# A nanobody against a Bacillaceae antibiotic biosynthesis monooxygenase

A small serine sits on a helix of the target, next to a leucine and one turn from an isoleucine, placing a hydroxyl group beside a hydrophobic patch. Lysines flank this site, and a strand runs nearby. The target is an antibiotic biosynthesis monooxygenase from Bacillaceae, and the binder is a 121-residue nanobody.

Target sequence: MFINQANFEGDKFNEDKIIEKIKNTIDQTKDVQGLLALECWKKKRNELVEYVLVTKWTTKKEFITWLSREEHVNEHKEMNKQEKQGISENRIFKKTIFQYEGVEVTEL

Starting nanobody: QVQLVESGGGSVQAGGSLRLSCAASGYLDDLASVAWFRQAPGKGDERVAVILIEDSDTNYADSVKGRFTISQDNAKNTVYLQMNSLKPEDTALYYCASVNLSYTDPDLYNWGQGTQVTVSS

All structures and outcomes here come from computation, not from an assay. Numbering is sequential along each chain and follows no antibody scheme. Each variant is built on and compared with the reference, the best design up to that point. All replacements are in the binder, and target residues are identified as such.

## CDR2 and CDR3 along the helix and strand

The first variant is Glu54Gln + Thr104Ile. In CDR2, Glu54 forms a salt bridge with target Lys60, while Thr104 in CDR3 has no consistent partner. The variant is a poorer predicted binder, and the starting design remains the reference. It cannot be placed reliably on the target. Removing the charge or enlarging residue 104 could be responsible.

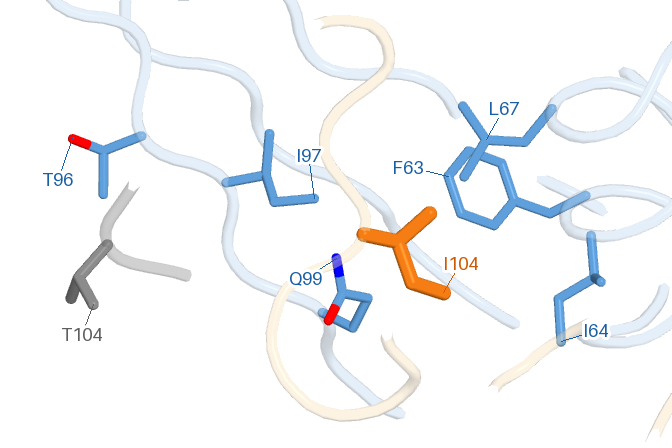
Thr104Ile laid onto the reference pose near target Thr96, Ile97 and Gln99, with the old side chain gray, the new one orange and target residues blue. Dashes in these pictures mark polar contacts in a single prediction; the text counts only contacts that most of the models share.

Val99Ile adds one carbon to a CDR3 side chain that rests against target Leu67 and Ser68. This gives a better predicted binder, which becomes the reference. Isoleucine keeps both partners and may fill the space more snugly. However, binder Leu108 and Tyr109 lose their contacts with target Leu67, so the contacts alone do not explain the gain.

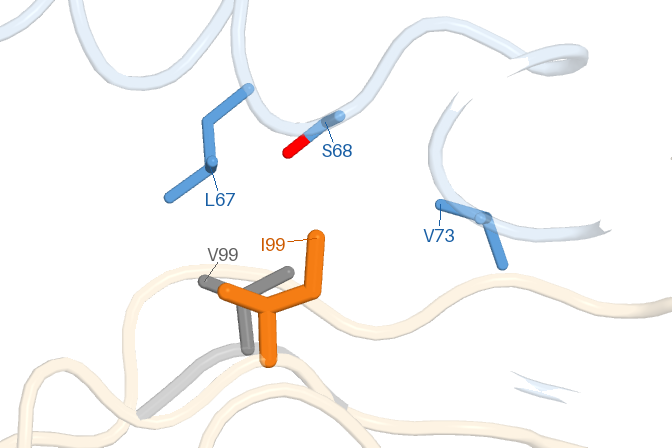
Val99Ile beside target Leu67, Ser68 and Val73.

Asp107Asn neutralizes a CDR3 residue with no regular target contact. The result is a poorer predicted binder and is set aside. Asparagine also finds no partner, and binder Tyr109 regains its hydrogen bond to the backbone of target Leu67. Neither observation accounts for the decline.

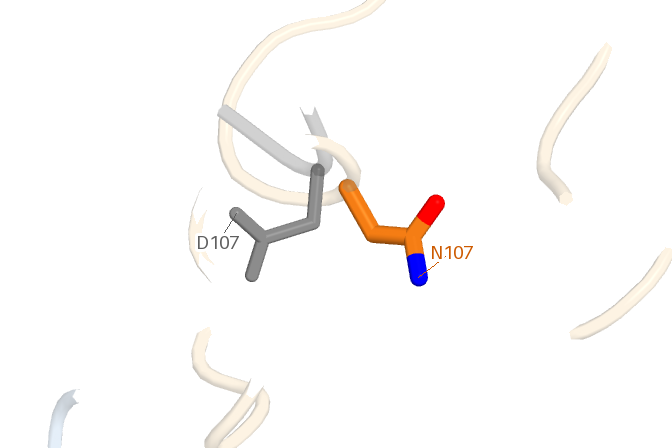
Asp107Asn, with no target residue close enough to be drawn.

In Leu52Trp + Asp55Gln + Tyr103Phe, two replacements fall in CDR2, where Leu52 and Asp55 both touch target Lys61 and the aspartate pairs with its charge. Tyr103 in CDR3 makes a main-chain hydrogen bond with target Ile97. Together they yield a far poorer predicted binder, with no dependable pose. Tryptophan may crowd the helix, and glutamine cannot form a salt bridge, but the effects are not separable.

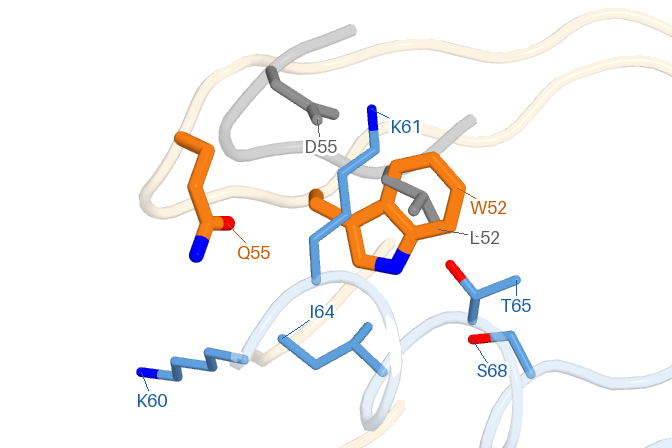
Leu52Trp and Asp55Gln near target Lys60, Lys61, Ile64, Thr65 and Ser68.

Leu101Ser + Tyr103Lys alters the CDR3 leucine lying against target Ile64 and Gln99, along with the tyrosine whose backbone binds target Ile97. This variant is a much poorer predicted binder, and its placement is uncertain. Serine offers little of leucine's nonpolar surface, a plausible cost, although the lysine may also contribute.

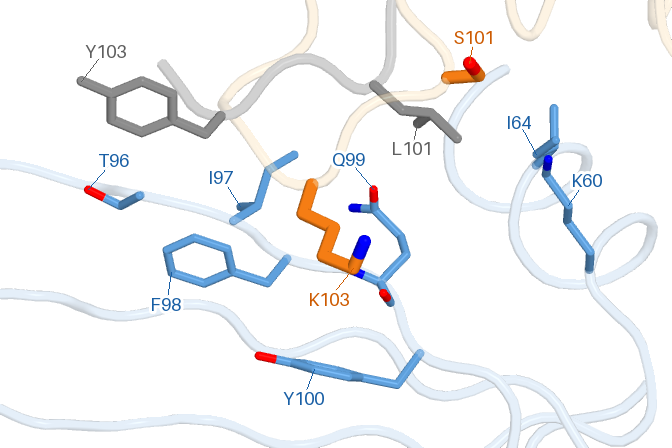
Leu101Ser and Tyr103Lys laid onto the reference pose near target Ile64, Ile97, Phe98 and Gln99.

Asp55Lys + Tyr103Asn reverses the charge paired with target Lys61 and shortens the side chain at the backbone link to target Ile97. A poorer predicted binder results, so the Val99Ile design stays as the reference. No trustworthy pose emerges. Repulsion between the two lysines is one likely factor, and loss of the ring at 103 may be another.

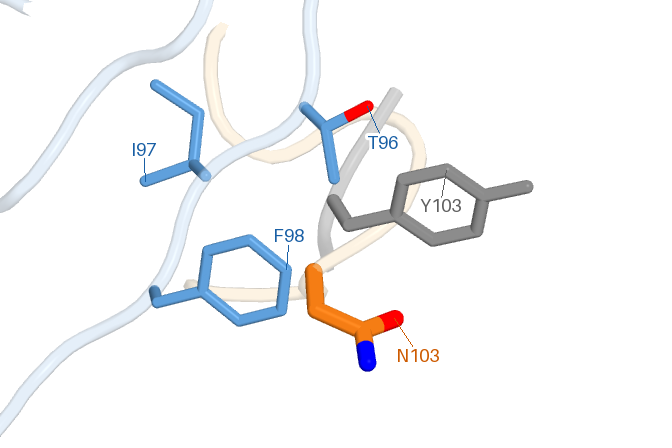
Tyr103Asn beside target Thr96, Ile97 and Phe98.

## The helical face

Ser33Phe + Leu52Tyr introduces two rings. Ser33 in CDR1 hydrogen-bonds to target Ser68, and Leu52 leans on target Lys61. The pair makes a better predicted binder and is carried forward. Phe33 covers target Ile64, Leu67 and Ser68, while Tyr52 lies along target Lys61, Ile64 and Thr65 and supplies its own hydrogen bond to Ser68. The binder's framework also gains contacts, through Phe37 with target Glu70 and Asp45 with target Asn74. The rings probably help by burying more of the helix while still giving the serine a polar partner.

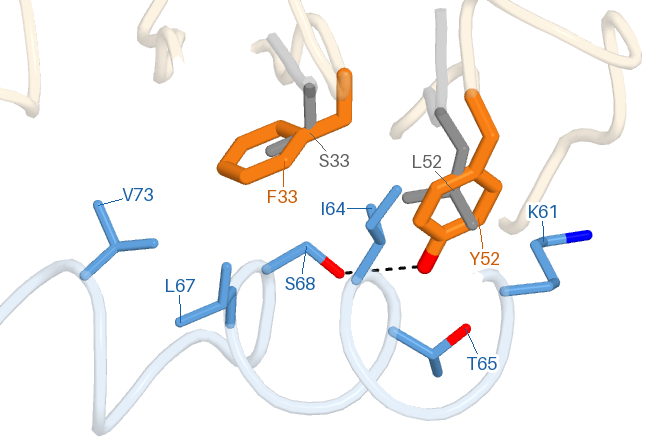
Ser33Phe and Leu52Tyr with target Lys61, Ile64, Thr65, Leu67 and Ser68.

Asp55Glu + Tyr109Phe lengthens the acid paired with target Lys61 and removes a hydroxyl from CDR3. Tyr109 hydrogen-bonds to target His72 and the Leu67 backbone, and its ring meets target His72, Val73 and His76. The variant is a far poorer predicted binder. Phe109 retains the ring contacts but neither hydrogen bond, and Glu55 touches target Lys61 without a salt bridge. Binder Tyr52 also loses contact with that lysine. Losing polar interactions at both sites probably explains why such conservative replacements cost so much.

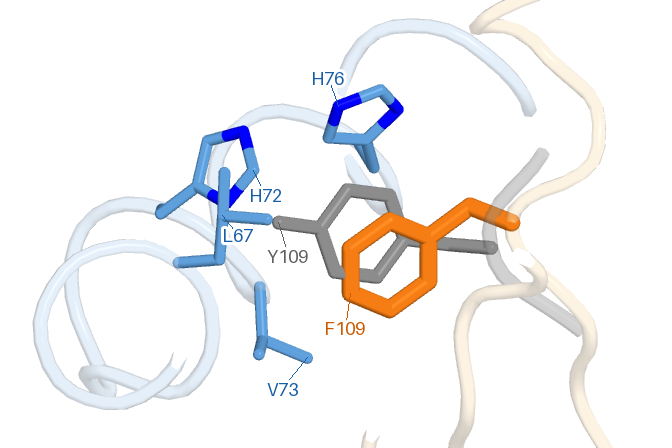
Tyr109Phe among target Leu67, His72, Val73 and His76.

## The strand beside CDR3

Ile99Val + Thr104Ser + Pro106Lys changes three CDR3 residues. Ile99 now only grazes target Leu67, Thr104 brushes target Lys95, Thr96 and Ile97, and Pro106 has no lasting contact. The combination is a better predicted binder and takes over as the reference. Val99 remains marginal, but Ser104 makes a main-chain hydrogen bond with target Ile97, and Lys106 hydrogen-bonds to target Asn90 and lies against target Lys95. Binder Leu108 gains contact with target Ile97, while Tyr109 lets go of target His72. A smaller residue at 104 and the removal of proline may let the loop settle against the strand, though no single replacement can be credited.

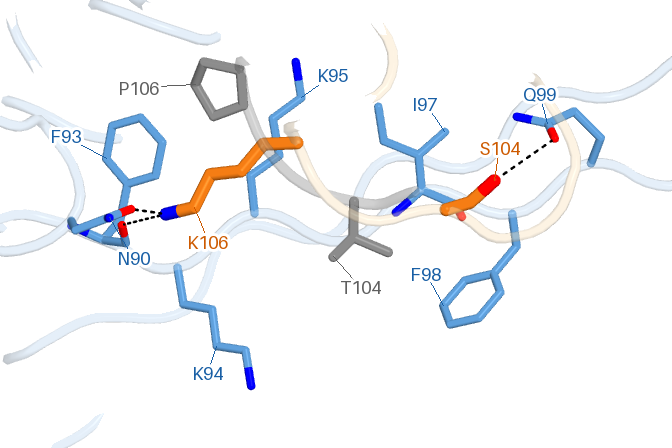
Thr104Ser and Pro106Lys near target Asn90, Phe93, Lys95 and Ile97.

Val50Arg + Ser104Leu + Lys106Leu replaces those serine and lysine contacts with the target, plus a CDR2 valine that lightly touches target Ser68. The outcome is a far poorer predicted binder whose position is unresolved. Leucine may be too bulky at 104 and lacks a side-chain hydrogen-bond donor at 106, and arginine may not fit at 50.

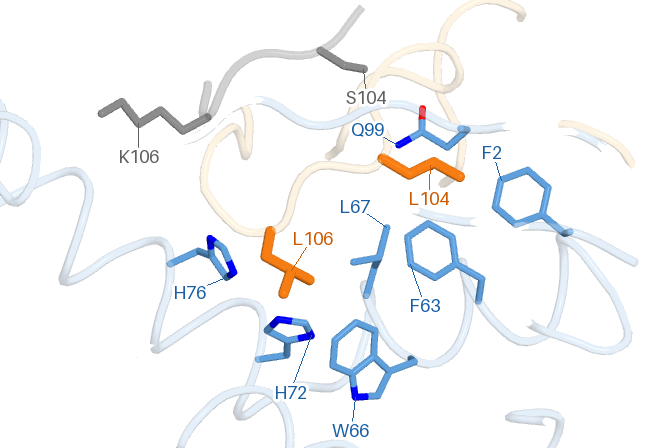
Ser104Leu and Lys106Leu laid onto the reference pose, with target residues including Phe63, Trp66, Leu67 and Gln99.

## Around target Ile64 and Ser68

Tyr52Asn replaces the ring that spans target Lys61, Ile64, Thr65 and Ser68 and hydrogen-bonds to the last of these. On its own, it produces a far poorer predicted binder. Asparagine scarcely reaches target Lys61 and Ile64. Binder Leu101 also loses target Ile64, and Ser104 loses its bond to the strand. A regained salt bridge between binder Glu54 and target Lys60 does not compensate. The tyrosine appears both to cover the helix and to steady the contacts around it.

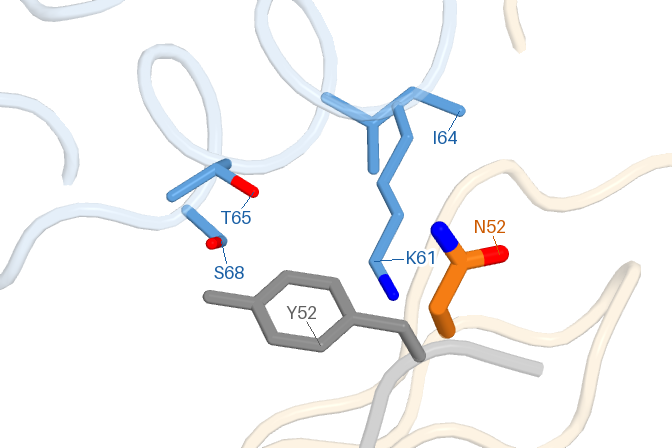
Tyr52Asn facing target Lys61, Ile64, Thr65 and Ser68.

Tyr52Asp + Ala97Met + Leu101His changes the same tyrosine and two CDR3 residues. Ala97 sits at the edge of contact with target Val73, and Leu101 nestles against target Phe63, Ile64 and Gln99. This too is a much poorer predicted binder, with no credible arrangement on the target. A short polar residue at 52 probably leaves the helix uncovered, as asparagine does, and the other replacements may add to the loss.

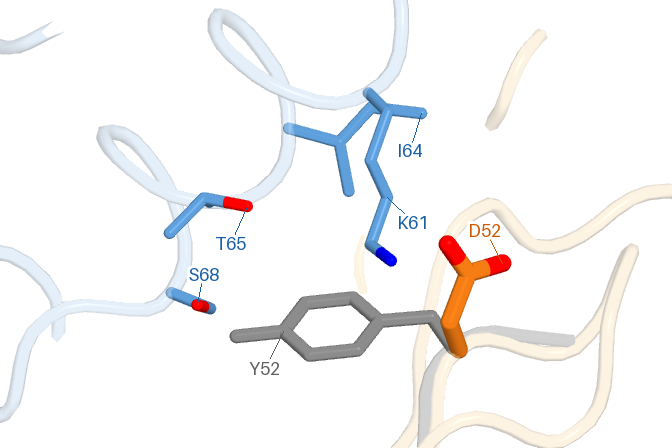
Tyr52Asp laid onto the reference pose beside target Lys61, Ile64, Thr65 and Ser68.

Val50Leu + Asp55His + Tyr109His involves the valine near target Ser68, the acid paired with target Lys61, and the tyrosine that binds the target's Leu67 backbone and touches its Val73 and His76. The three give a far poorer predicted binder and an uncertain pose. Histidine carries no negative charge at 55 and has less reach than tyrosine at 109, so either could be involved, as could the added bulk at 50.

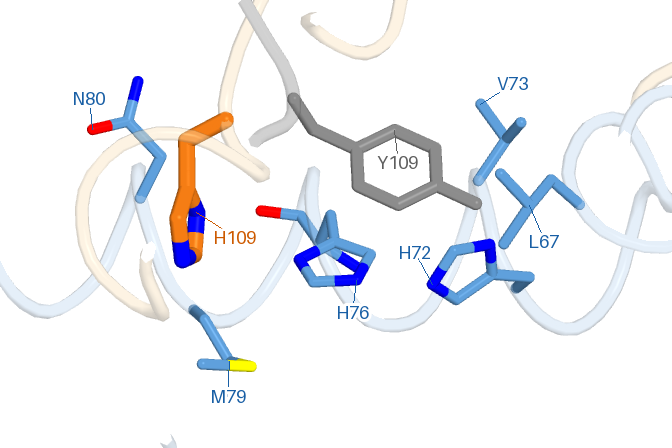
Tyr109His near target Leu67, His72, Val73 and His76.

Phe33Ser + Ser104Thr restores two starting residues, replacing the ring over target Ile64, Leu67 and Ser68 and the serine bonded to target Ile97. The reverted design is a far poorer predicted binder. Ser33 hydrogen-bonds to target Ser68, but binder Arg47 and Tyr52 each lose a bond to it. Thr104 only skims target Ile97, and the main-chain bond returns to binder Tyr103. Reduced cover of the helix and a shifted loop are both plausible causes.

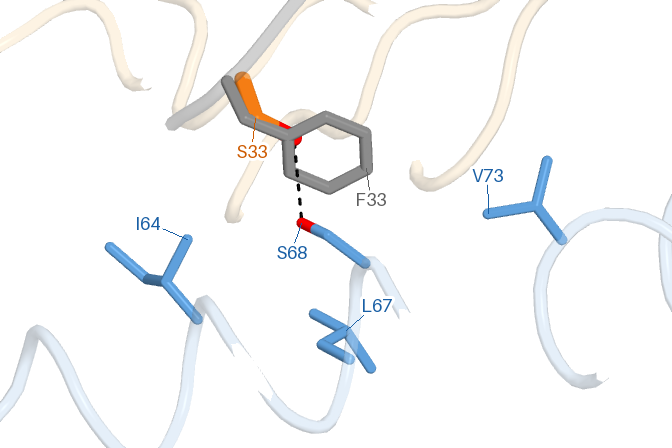
Phe33Ser beside target Ile64, Leu67, Ser68 and Val73.

Ala32Leu + Tyr103Phe enlarges a CDR1 residue touching target Ile64 and removes the hydroxyl from a ring now lying against target Phe98. The variant proves a much poorer predicted binder. Leu32 reaches target Lys60 as well as Ile64, Phe103 meets target Ile97, and the whole pose shifts. Binder Phe33 loses target Leu67, and Tyr52 loses target Thr65. The larger residue at 32 may push the nanobody out of register, although the replacement at 103 cannot be excluded.

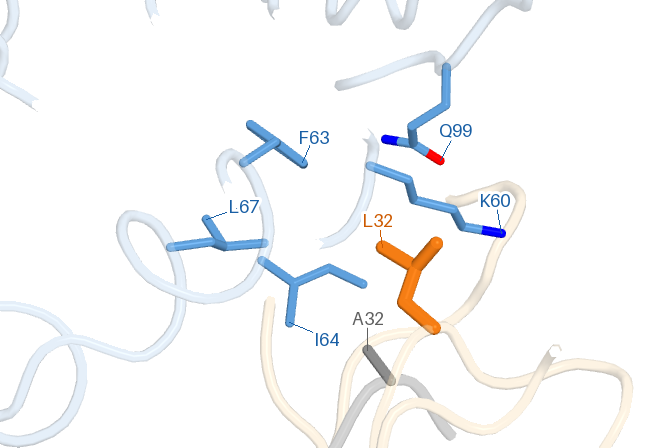
Ala32Leu near target Lys60, Phe63 and Ile64.

Leu101Asp + Asp105Tyr + Lys106Arg acts on CDR3. Leu101 contacts target Phe63, Ile64 and Gln99, Asp105 grazes target Lys95, and Lys106 engages target Asn90 and Lys95. The result is a poorer predicted binder, leaving the reference unchanged. Asp101 trades its packing for a salt bridge with target Lys60, Tyr105 stays peripheral, and Arg106 makes only glancing contacts. The new charge pair apparently does not repay the lost packing and hydrogen bond.

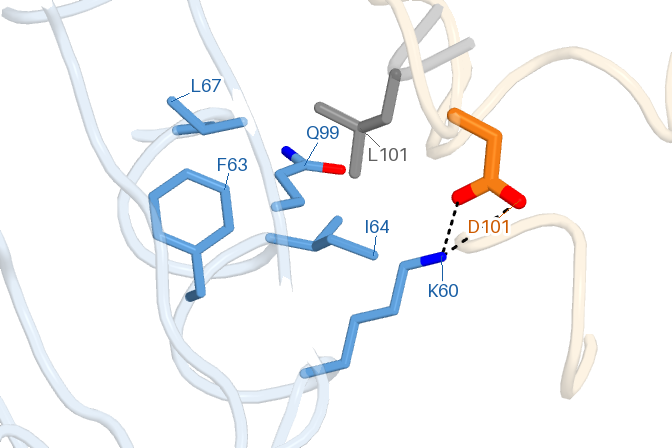
Leu101Asp among target Lys60, Phe63, Ile64, Leu67 and Gln99.

## The assembled interface

The best design overall carries Ser33Phe + Leu52Tyr + Thr104Ser + Pro106Lys, with position 99 back at valine. It is a far better predicted binder than the starting nanobody, and its interface is modelled with confidence.

Final nanobody: QVQLVESGGGSVQAGGSLRLSCAASGYLDDLAFVAWFRQAPGKGDERVAVIYIEDSDTNYADSVKGRFTISQDNAKNTVYLQMNSLKPEDTALYYCASVNLSYSDKDLYNWGQGTQVTVSS

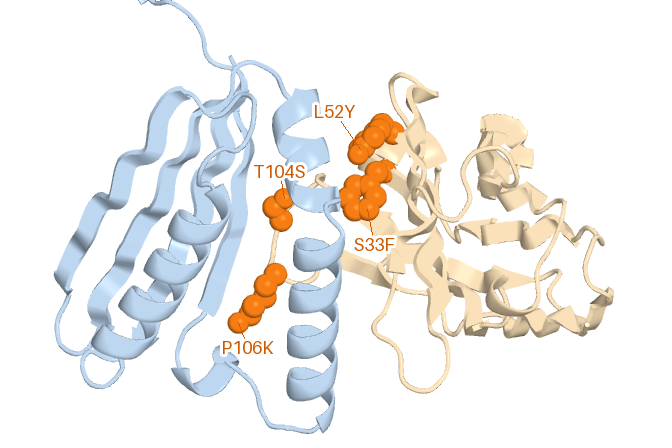
The final complex, with the target pale blue, the binder pale orange and side chains that differ from the start as orange spheres.

The predictions favor aromatic cover of the target helix around Ile64, Leu67 and Ser68. The clearest case is binder Tyr52, whose ring and hydroxyl both engage the helix, accompanied by Phe33. Small Ala32 and nonpolar Leu101 complete the cover of target Ile64, and Tyr109 combines ring packing with a hydrogen bond to the target's Leu67 backbone. Along the target strand, the favored loop has a small serine at 104, its backbone bonded to target Ile97, and a lysine at 106 that reaches target Asn90.

At the margins, binder Asp55 and Asp57 pair with target Lys61. The framework, which no variant alters, contributes Arg47 at target Ser68 and Glu70, Phe37 at target Val73, and Asp45, Tyr95 and Trp111 around target Lys77.

The predictions disfavor short polar residues at binder position 52, and asparagine at 107, even though Asp107 ends up near the like charge of target Glu83. On weaker evidence from combined replacements, they also argue against polar residues at 101, added bulk at 32, 50 or 104, and giving up Asp55, Tyr103 or Tyr109. Here, a new salt bridge to target Lys60 does not make up for lost cover of the helix.